The target is a LuxR C-terminal-related transcriptional regulator from Nocardiaceae, possibly a single domain of it: MRLSDREIEILRMWLMTESKAEVAACLHVTVATVSTHIARIREKYTRVGRPAPTKTALLVRALQDGVITIDEL

The starting binder is a nanobody of 122 residues: QVQLVESGGGLVQAGGSLRLSCAASGLTSNVILLGWFRQAPGKEREFVAAIIGEDFLKYADSVKGRFTISRDNSKNTQYLQMNSLKPEDTAVYYCAALIADYYDDDYFENYWGQGTQVTVSS

Here is the predicted structure of the unmutated complex.
């Protein structure tokens, strides 16, 4: 399973902030667009048998895969 | 409320071993990460070891092969076994936990222990 550079950027930003609105503002997109990308990222994890149905489950996956590091949190 | 309490620090000769313990109380939800960080005088706090999710172990390069992180869920305690200690390992060691919020698992919080001093003499 591989995330694109854009997917990594969105995921990292969302995991480091408290709101999708902040991510949307930083990337000059809508909150709906941010939500759509997060849903697609979750679907990718599900397809490889590593489901991430919550933000905290997704954080676990990102930490395990090195998408985000413990030092950044 | 979550509380983390470290023990097992002390003074040890280079080449020696110590085992640190971190007892947790007040756990209410899923634990995302259990880990250890350390801070030497005049330096930034650095990552040492963690258990991520259920059983994924991660170590800083500087401690791989020498340190082992583990946990005993029946005692709500995590451990850091430190072998082949070097003077460079001298630091205050902090236990850390990253825990999902009880009411909204889209939120998580860090919890830190008070720290325990480890001093490795040559």
């Amino acid at each position: 399973m591989r995330l694109s550079d854009r997917e990594i950027e969105i995921l990292r930003m969302w995991l480091m902030t408290e709101s999708k609105a902040e991510v949307a503002a930083c990337l000059h997109v809508t909150v709906a667009t941010v939500s759509t990308h997060i849903a697609r990222i979750r679907e990718k994890y599900t397809r490889v048998g590593r489901p991430a149905p919550t933000k905290t489950a997704l954080l676990v996956r990102a930490l395990q895969d090195g998408v985000i590091t413990i030092d950044e949190l | 409320q979550v509380q983390l309490v470290e023990s097992g620090g002390g003074l040890v000769q280079a080449g020696g071993s110590l085992r640190l313990s971190c007892a947790a109380s007040g756990l209410t939800s899923n634990v995302i990460l259990l880990g250890w960080f350390r801070q030497a005088p005049g330096k930034e706090r650095e990552f040492v070891a963690a258990i991520i999710g259920e059983d994924f172990l991660k170590y800083a390069d500087s401690v791989k092969g020498r340190f082992t992180i583990s946990r005993d869920n029946s005692k709500n305690t995590q451990y850091l076994q430190m072998n082949s200690l070097k003077p460079e390992d001298t630091a205050v060691y902090y236990c850390a936990a990253l825990i999902a919020d009880y009411y909204d698992d889209d939120y998580f919080e860090n919890y830190w222990g008070q720290g325990t001093q480890v001093t490795v003499s040559s």

The site is largely helical. Target L59, V60, L63 and I70 offer a hydrophobic surface, bordered by polar T54, K55, T56 and Q64. In the nanobody, CDR1 places I32 against target T56, L59 and V60, while L33 joins framework residues F37 and F47 around target I70. CDR2 meets target L63 and Q64, and CDR3 covers target T54 to T56 and L59. Each chain is numbered sequentially, without an antibody numbering scheme, and every mutation is in the binder. All structures here are predicted, and the binding outcomes are computed from them rather than measured.

The first candidate combines L33K, F56I, F108P and N110G, and modeling suggests that it binds far more weakly than the starting design. No reliable complex emerges, so only the old contacts can guide us. Lysine brings a charge to where L33 meets target I70, proline removes the ring lying on target T56 and L59, and isoleucine replaces the ring against target Q64. Binder N110 only grazes target L73. Lost hydrophobic packing is a likely cause, but no one mutation can be blamed.

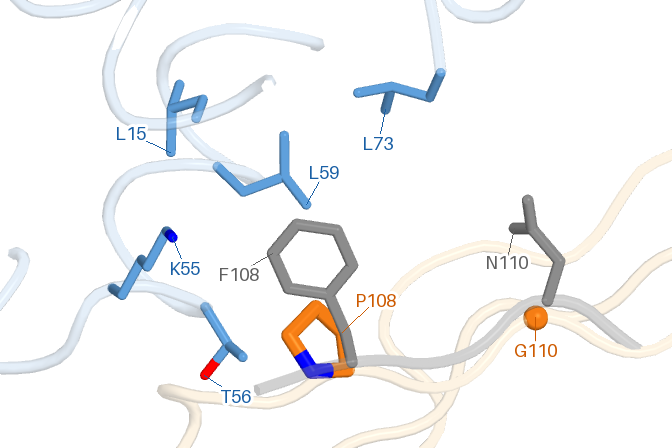
F108P and N110G are laid onto the earlier design's pose near target L15, K55, T56, L59 and L73, with old side chains gray, new ones orange and target residues blue. Only one of the repeated predictions is pictured each time, with dashes for its possible hydrogen bonds; a bond that most other predictions lack is treated as absent in the text.

The predicted outcome of I52V is a loss of binding. In CDR2, I52 rests against target L63 and Q64 and makes a backbone hydrogen bond to Q64. Valine keeps the branching but is one carbon shorter, and the nanobody can no longer be placed with confidence. That carbon may be needed to reach the helix.

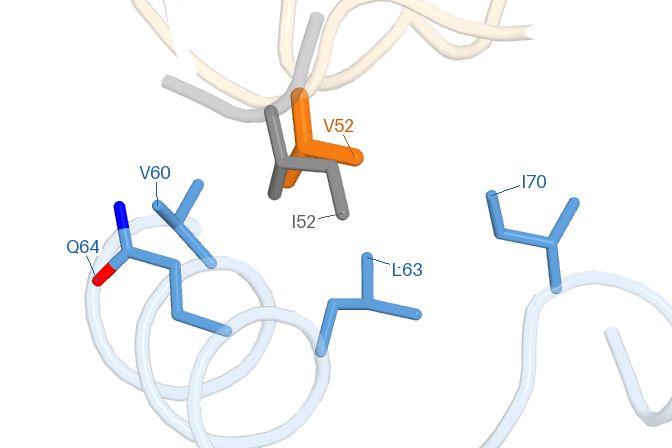
I52V is shown with target V60, L63, Q64 and I70.

With Y107F and N110S, modeled binding holds about steady, and the starting design is kept. Binder Y107 brushes target E18 and T56, whereas phenylalanine settles against E18. Serine gives up a faint contact with target L73. Neither the tyrosine hydroxyl nor the asparagine amide appears to contribute much.

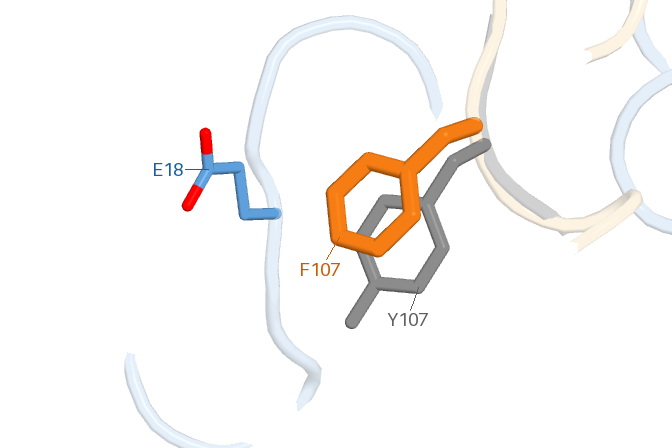
Y107F is shown beside target E18.

Modeling suggests that I52L loosens binding. Leucine matches isoleucine in size but branches one carbon farther from the backbone, and the candidate has no dependable pose. The fit against target L63 and Q64 therefore seems to depend on shape as well as hydrophobic bulk.

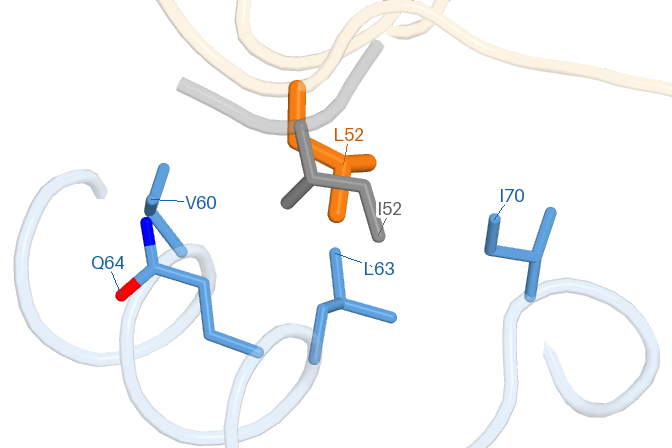
I52L is shown with target V60, L63, Q64 and I70.

The computed outcome of L33I with Y107W is weaker binding. One mutation reshapes a side chain touching target I70, and the other puts a larger ring near target E18 and T56. Either could disturb the fit, and without a trustworthy complex the contacts cannot tell us which.

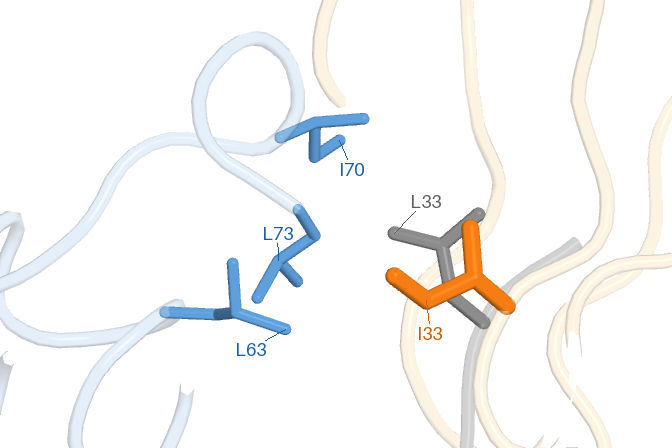
L33I is shown with target L63, I70 and L73.

When I32Y, I52K, D105N and D106Q are tried together, predicted binding drops sharply. The two isoleucines, which cover the target helix from T56 to Q64, give way to a bulky ring and a charge. The two aspartates, which hydrogen-bond to target T56 and K55, become neutral. No clear pose results, plausibly because all three CDRs are disturbed at once.

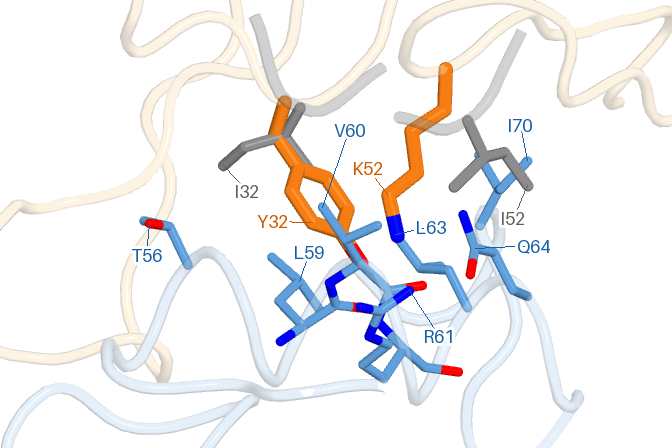
I32Y and I52K are laid onto the earlier design's pose near target T56, L59, V60, L63 and Q64.

The modeled complex suggests that Y107K tightens binding, and this candidate becomes the best design so far. Like the tyrosine, the lysine makes only light contact with target E18, but it brings a positive charge near that carboxylate. Electrostatic attraction, which needs no close packing, is a reasonable explanation. Binder N110 also gains a contact with target I70.

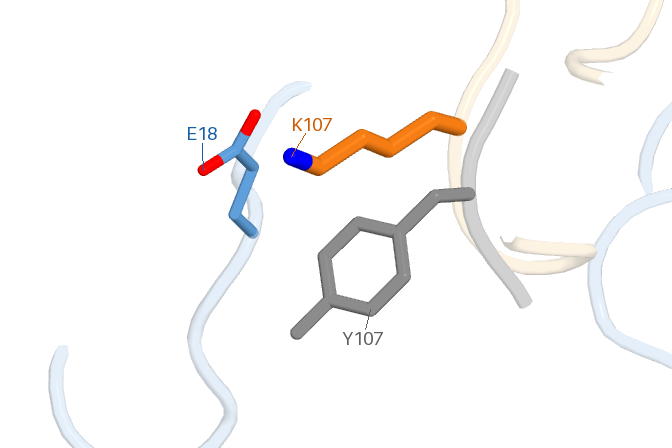
Y107K is shown beside target E18.

The predicted outcome of adding L33W and F108W is a large gain in binding, and both are carried forward. Binder L33, which lies against target L63 in the preceding complex, becomes a tryptophan on target I70. Binder F108 touches target L59 and L73, whereas W108 spreads across L15, K55, T56 and L59 and hydrogen-bonds to T56. An indole offers a broad face and an NH donor, a good match for this partly polar patch. Elsewhere, binder F47 and I52 gain contact with target I70, while L98 loses its packing on target L59 and N110 its hold on target I70 and L73. This comparison alone cannot divide the credit between the tryptophans.

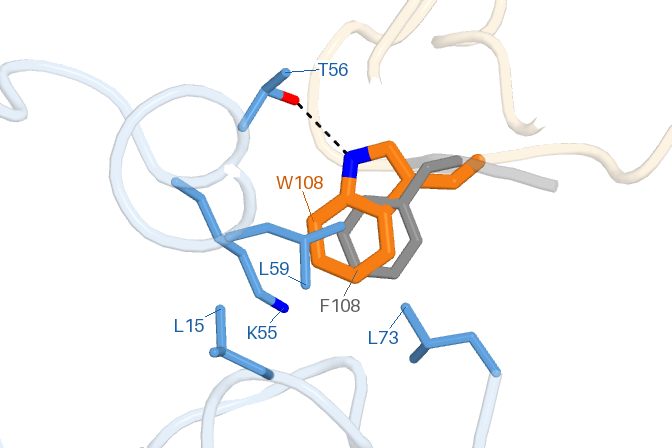
F108W is shown with target L15, K55, T56, L59 and L73.

With W33M, A100N, D106N and K107H, modeled binding falls. Several contacts appear: methionine touches target L63 as well as I70, binder N100 hydrogen-bonds to target T56, and N106 bonds to target K55 and the E18 backbone. However, the salt bridge that K107 now makes with target E18 becomes a hydrogen bond from histidine, W108 loses its bond to target T56, and binder F47 and I52 leave target I70. New polar contacts must pay for the water they displace, and these apparently fail to offset the losses.

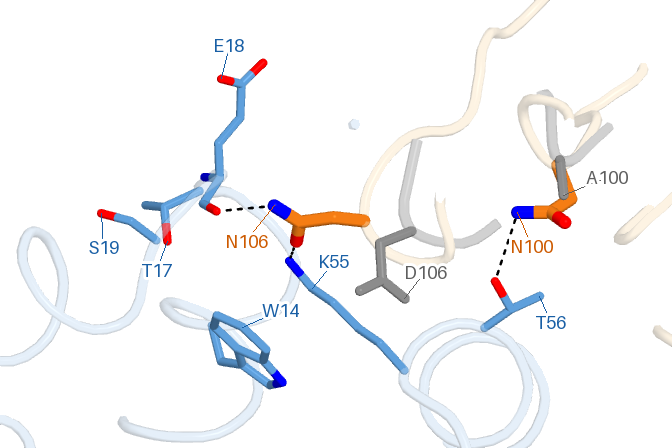
D106N and A100N are shown with target W14, T17, E18, S19, K55 and T56.

The modeled complex suggests that F56Y leaves binding essentially unchanged, so it is not kept. The CDR2 ring still lies on target Q64, and tyrosine adds a hydrogen bond to that residue's backbone. The bond may be worth little more than those the same groups would make with water.

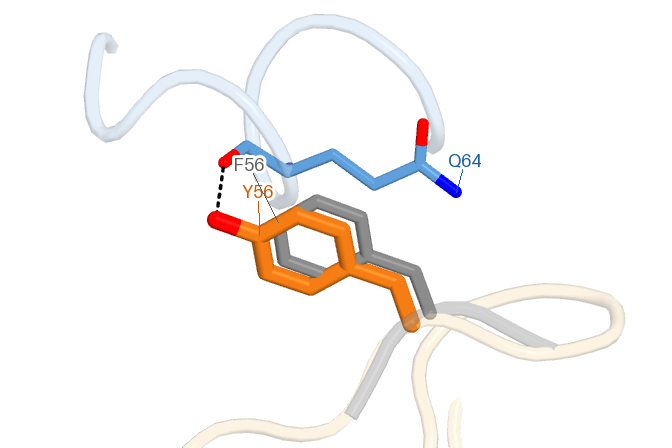
F56Y is shown beside target Q64.

The computed outcome of the reversion W33L is a loss of binding. Leucine touches both target L63 and I70, where tryptophan rests on I70, yet binder W108 loses its hydrogen bond to target T56. This single mutation shows that W33 contributes to the predicted gain, perhaps through its larger surface and perhaps by keeping the nanobody at an angle that suits W108.

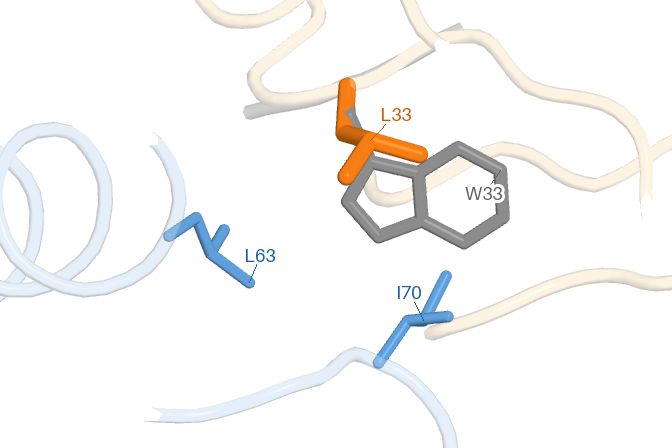
W33L is shown with target L63 and I70.

When I52V is tried on the best design so far, predicted binding drops. This time there is a complex to inspect. Isoleucine reaches target L63, Q64 and I70 and makes a backbone hydrogen bond to Q64, while valine retains only L63. This supports the inference that valine is too short to span the surface.

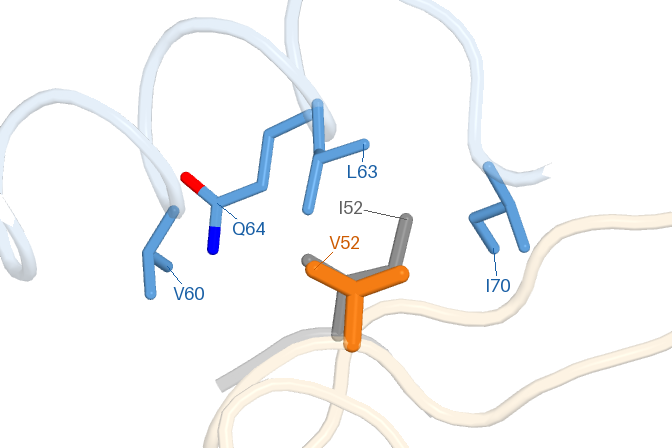
I52V is shown among target V60, L63, Q64 and I70.

Modeling suggests that N30D, F56D, L98S and D106L together loosen binding. Binder position 30 has no lasting contact before or after, D56 and L106 remain on target Q64 and K55 respectively, and S98 loses slight contacts with target L59 and L73. Elsewhere, hydrogen bonds disappear from binder I52 to target Q64 and from binder D105 and W108 to target T56. New contacts from binder K58 to target Q64 and from A100 to target T56 seem insufficient compensation.

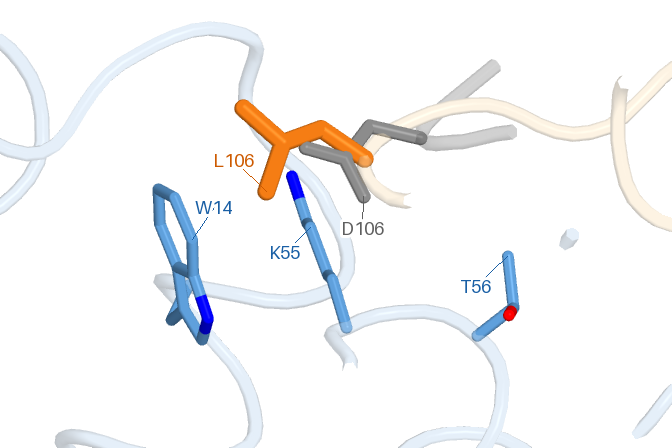
D106L is shown with target W14, K55 and T56.

The predicted outcome of I52V with Y103D is weaker binding. Valine again keeps target L63 and loses Q64 and I70, while binder position 103 makes no consistent contact as either residue. Since I52V alone gives a similar result, it is the likely cause.

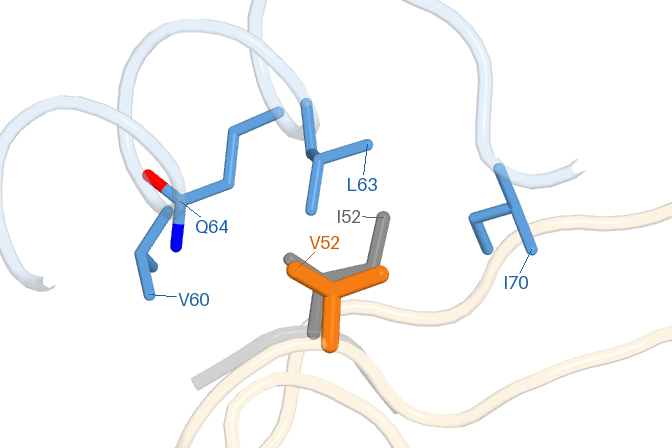
I52V is shown near target V60, L63, Q64 and I70.

With L98R, computed binding declines. This CDR3 leucine only skims target L59 and L73, whereas arginine presses against L73, and binder D105 gains a hydrogen bond to target T54. These contacts do not explain the loss. One possibility is the cost of placing a charge beside hydrophobic residues.

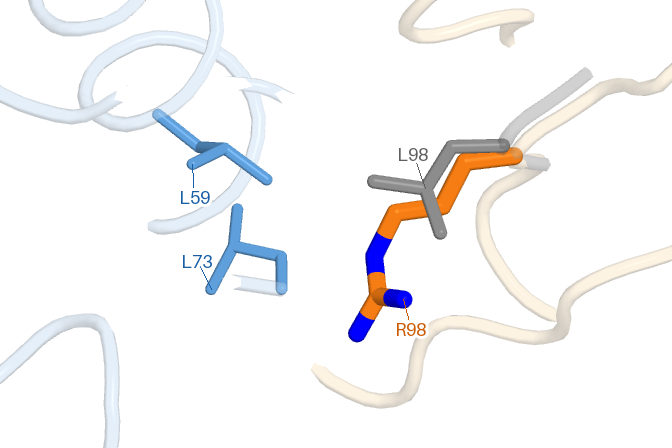
L98R is shown with target L59 and L73.

The modeled complex suggests that D106E makes no real difference to binding, and aspartate stays. Both acidic side chains lie against target K55, so the position seems to tolerate extra length when the charge is preserved.

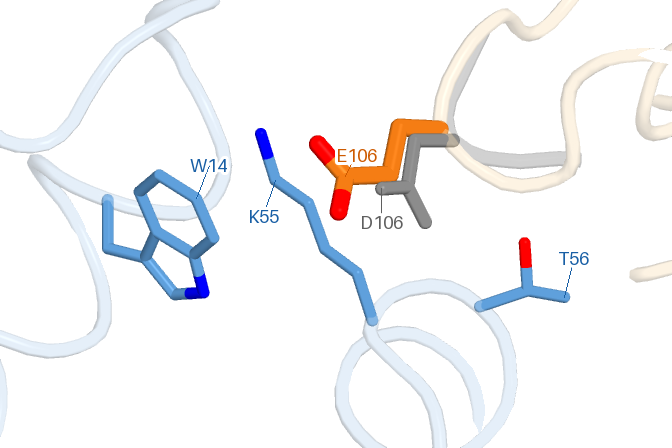
D106E is shown with target W14, K55 and T56.

The predicted outcome of L34V, G53V, F56Y and N110R is a gain in binding, and all four are carried forward. Binder G53 scarcely reaches target V60 and Q64, but valine supplies a hydrophobic side chain against V60 and makes a backbone hydrogen bond to Q64, as I52 loses its own. Nearby, binder E54 gains a salt bridge with target R61, and both E54 and K58 hydrogen-bond to target Q64. In CDR3, the long R110 bonds to the backbone of target I70 and L73, where asparagine only brushes L73. Binder Y56 stays on target Q64, and position 34 remains without a stable contact. The contacts point toward V53 and R110, especially as F56Y alone is neutral, but neither is tested separately.

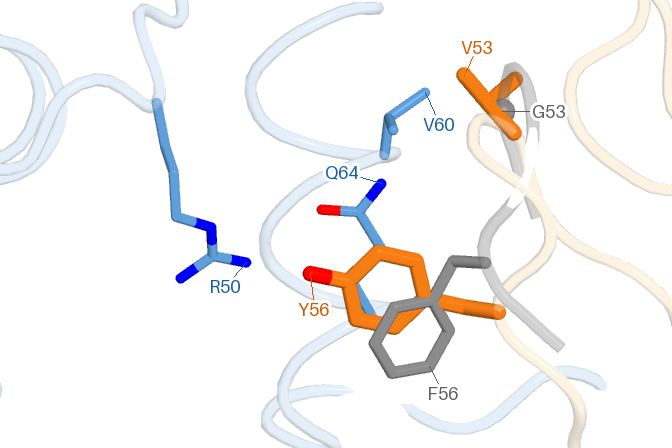
G53V and F56Y are shown with target R50, V60 and Q64.

With I32T, W33L, Y56R and W108I, modeled binding drops steeply and the nanobody shifts on the target. Threonine keeps target T56 but loses L59. Binder I108 keeps target K55 and L59 but loses L15 and T56, including the hydrogen bond. Binder L33 and R56 still meet target I70 and Q64 respectively. CDR2 loses the I52 contact with target I70, the V53 bond to target Q64 and the E54 salt bridge, although backbone hydrogen bonds appear from binder F47 to target D71 and from D106 to target K55. Shrinking several hydrophobic side chains together probably unseats the interface.

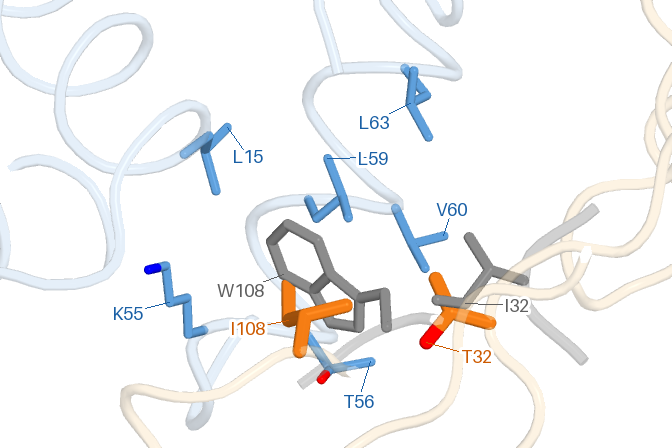
W108I and I32T are shown with target L15, K55, T56, L59, V60 and L63.

The best design overall carries L33W, L34V, G53V, F56Y, Y107K, F108W and N110R. Its interface is modeled with confidence, and it is predicted to bind far better than the starting nanobody.

Its sequence is: QVQLVESGGGLVQAGGSLRLSCAASGLTSNVIWVGWFRQAPGKEREFVAAIIVEDYLKYADSVKGRFTISRDNSKNTQYLQMNSLKPEDTAVYYCAALIADYYDDDKWERYWGQGTQVTVSS

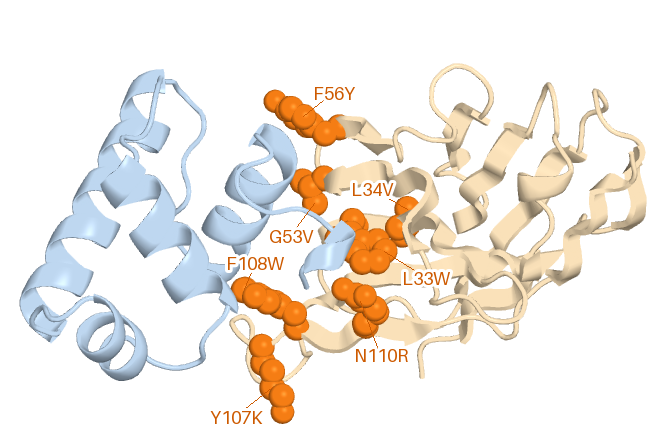
The whole final complex is shown with the target pale blue, the binder pale orange and the side chains that differ from the start as orange spheres.

For this target, the predictions favor large, well-fitted hydrophobic side chains at the center of the interface. Binder position 33 does best with tryptophan, which joins F37 and F47 on target I70. The best designs also have tryptophan at 108, covering target L15, K55, T56 and L59, and retain I32 on target T56 and L59. Binder position 52 prefers isoleucine against target L63 and I70, with even valine and leucine faring worse.

Around this center, the predictions favor lysine at binder position 107, near target E18. As a group, they also favor a small hydrophobic residue at 53 against target V60, arginine at 110 reaching the target backbone, and polar contacts from binder E54 and K58 around target R61 and Q64. Binder position 56 accepts phenylalanine or tyrosine, and 106 accepts either acid. The changes to avoid are shrinking the central hydrophobic residues, placing charge among them as L98R does, and combinations that cost the hydrogen bonds from binder D105 and W108 to target T56.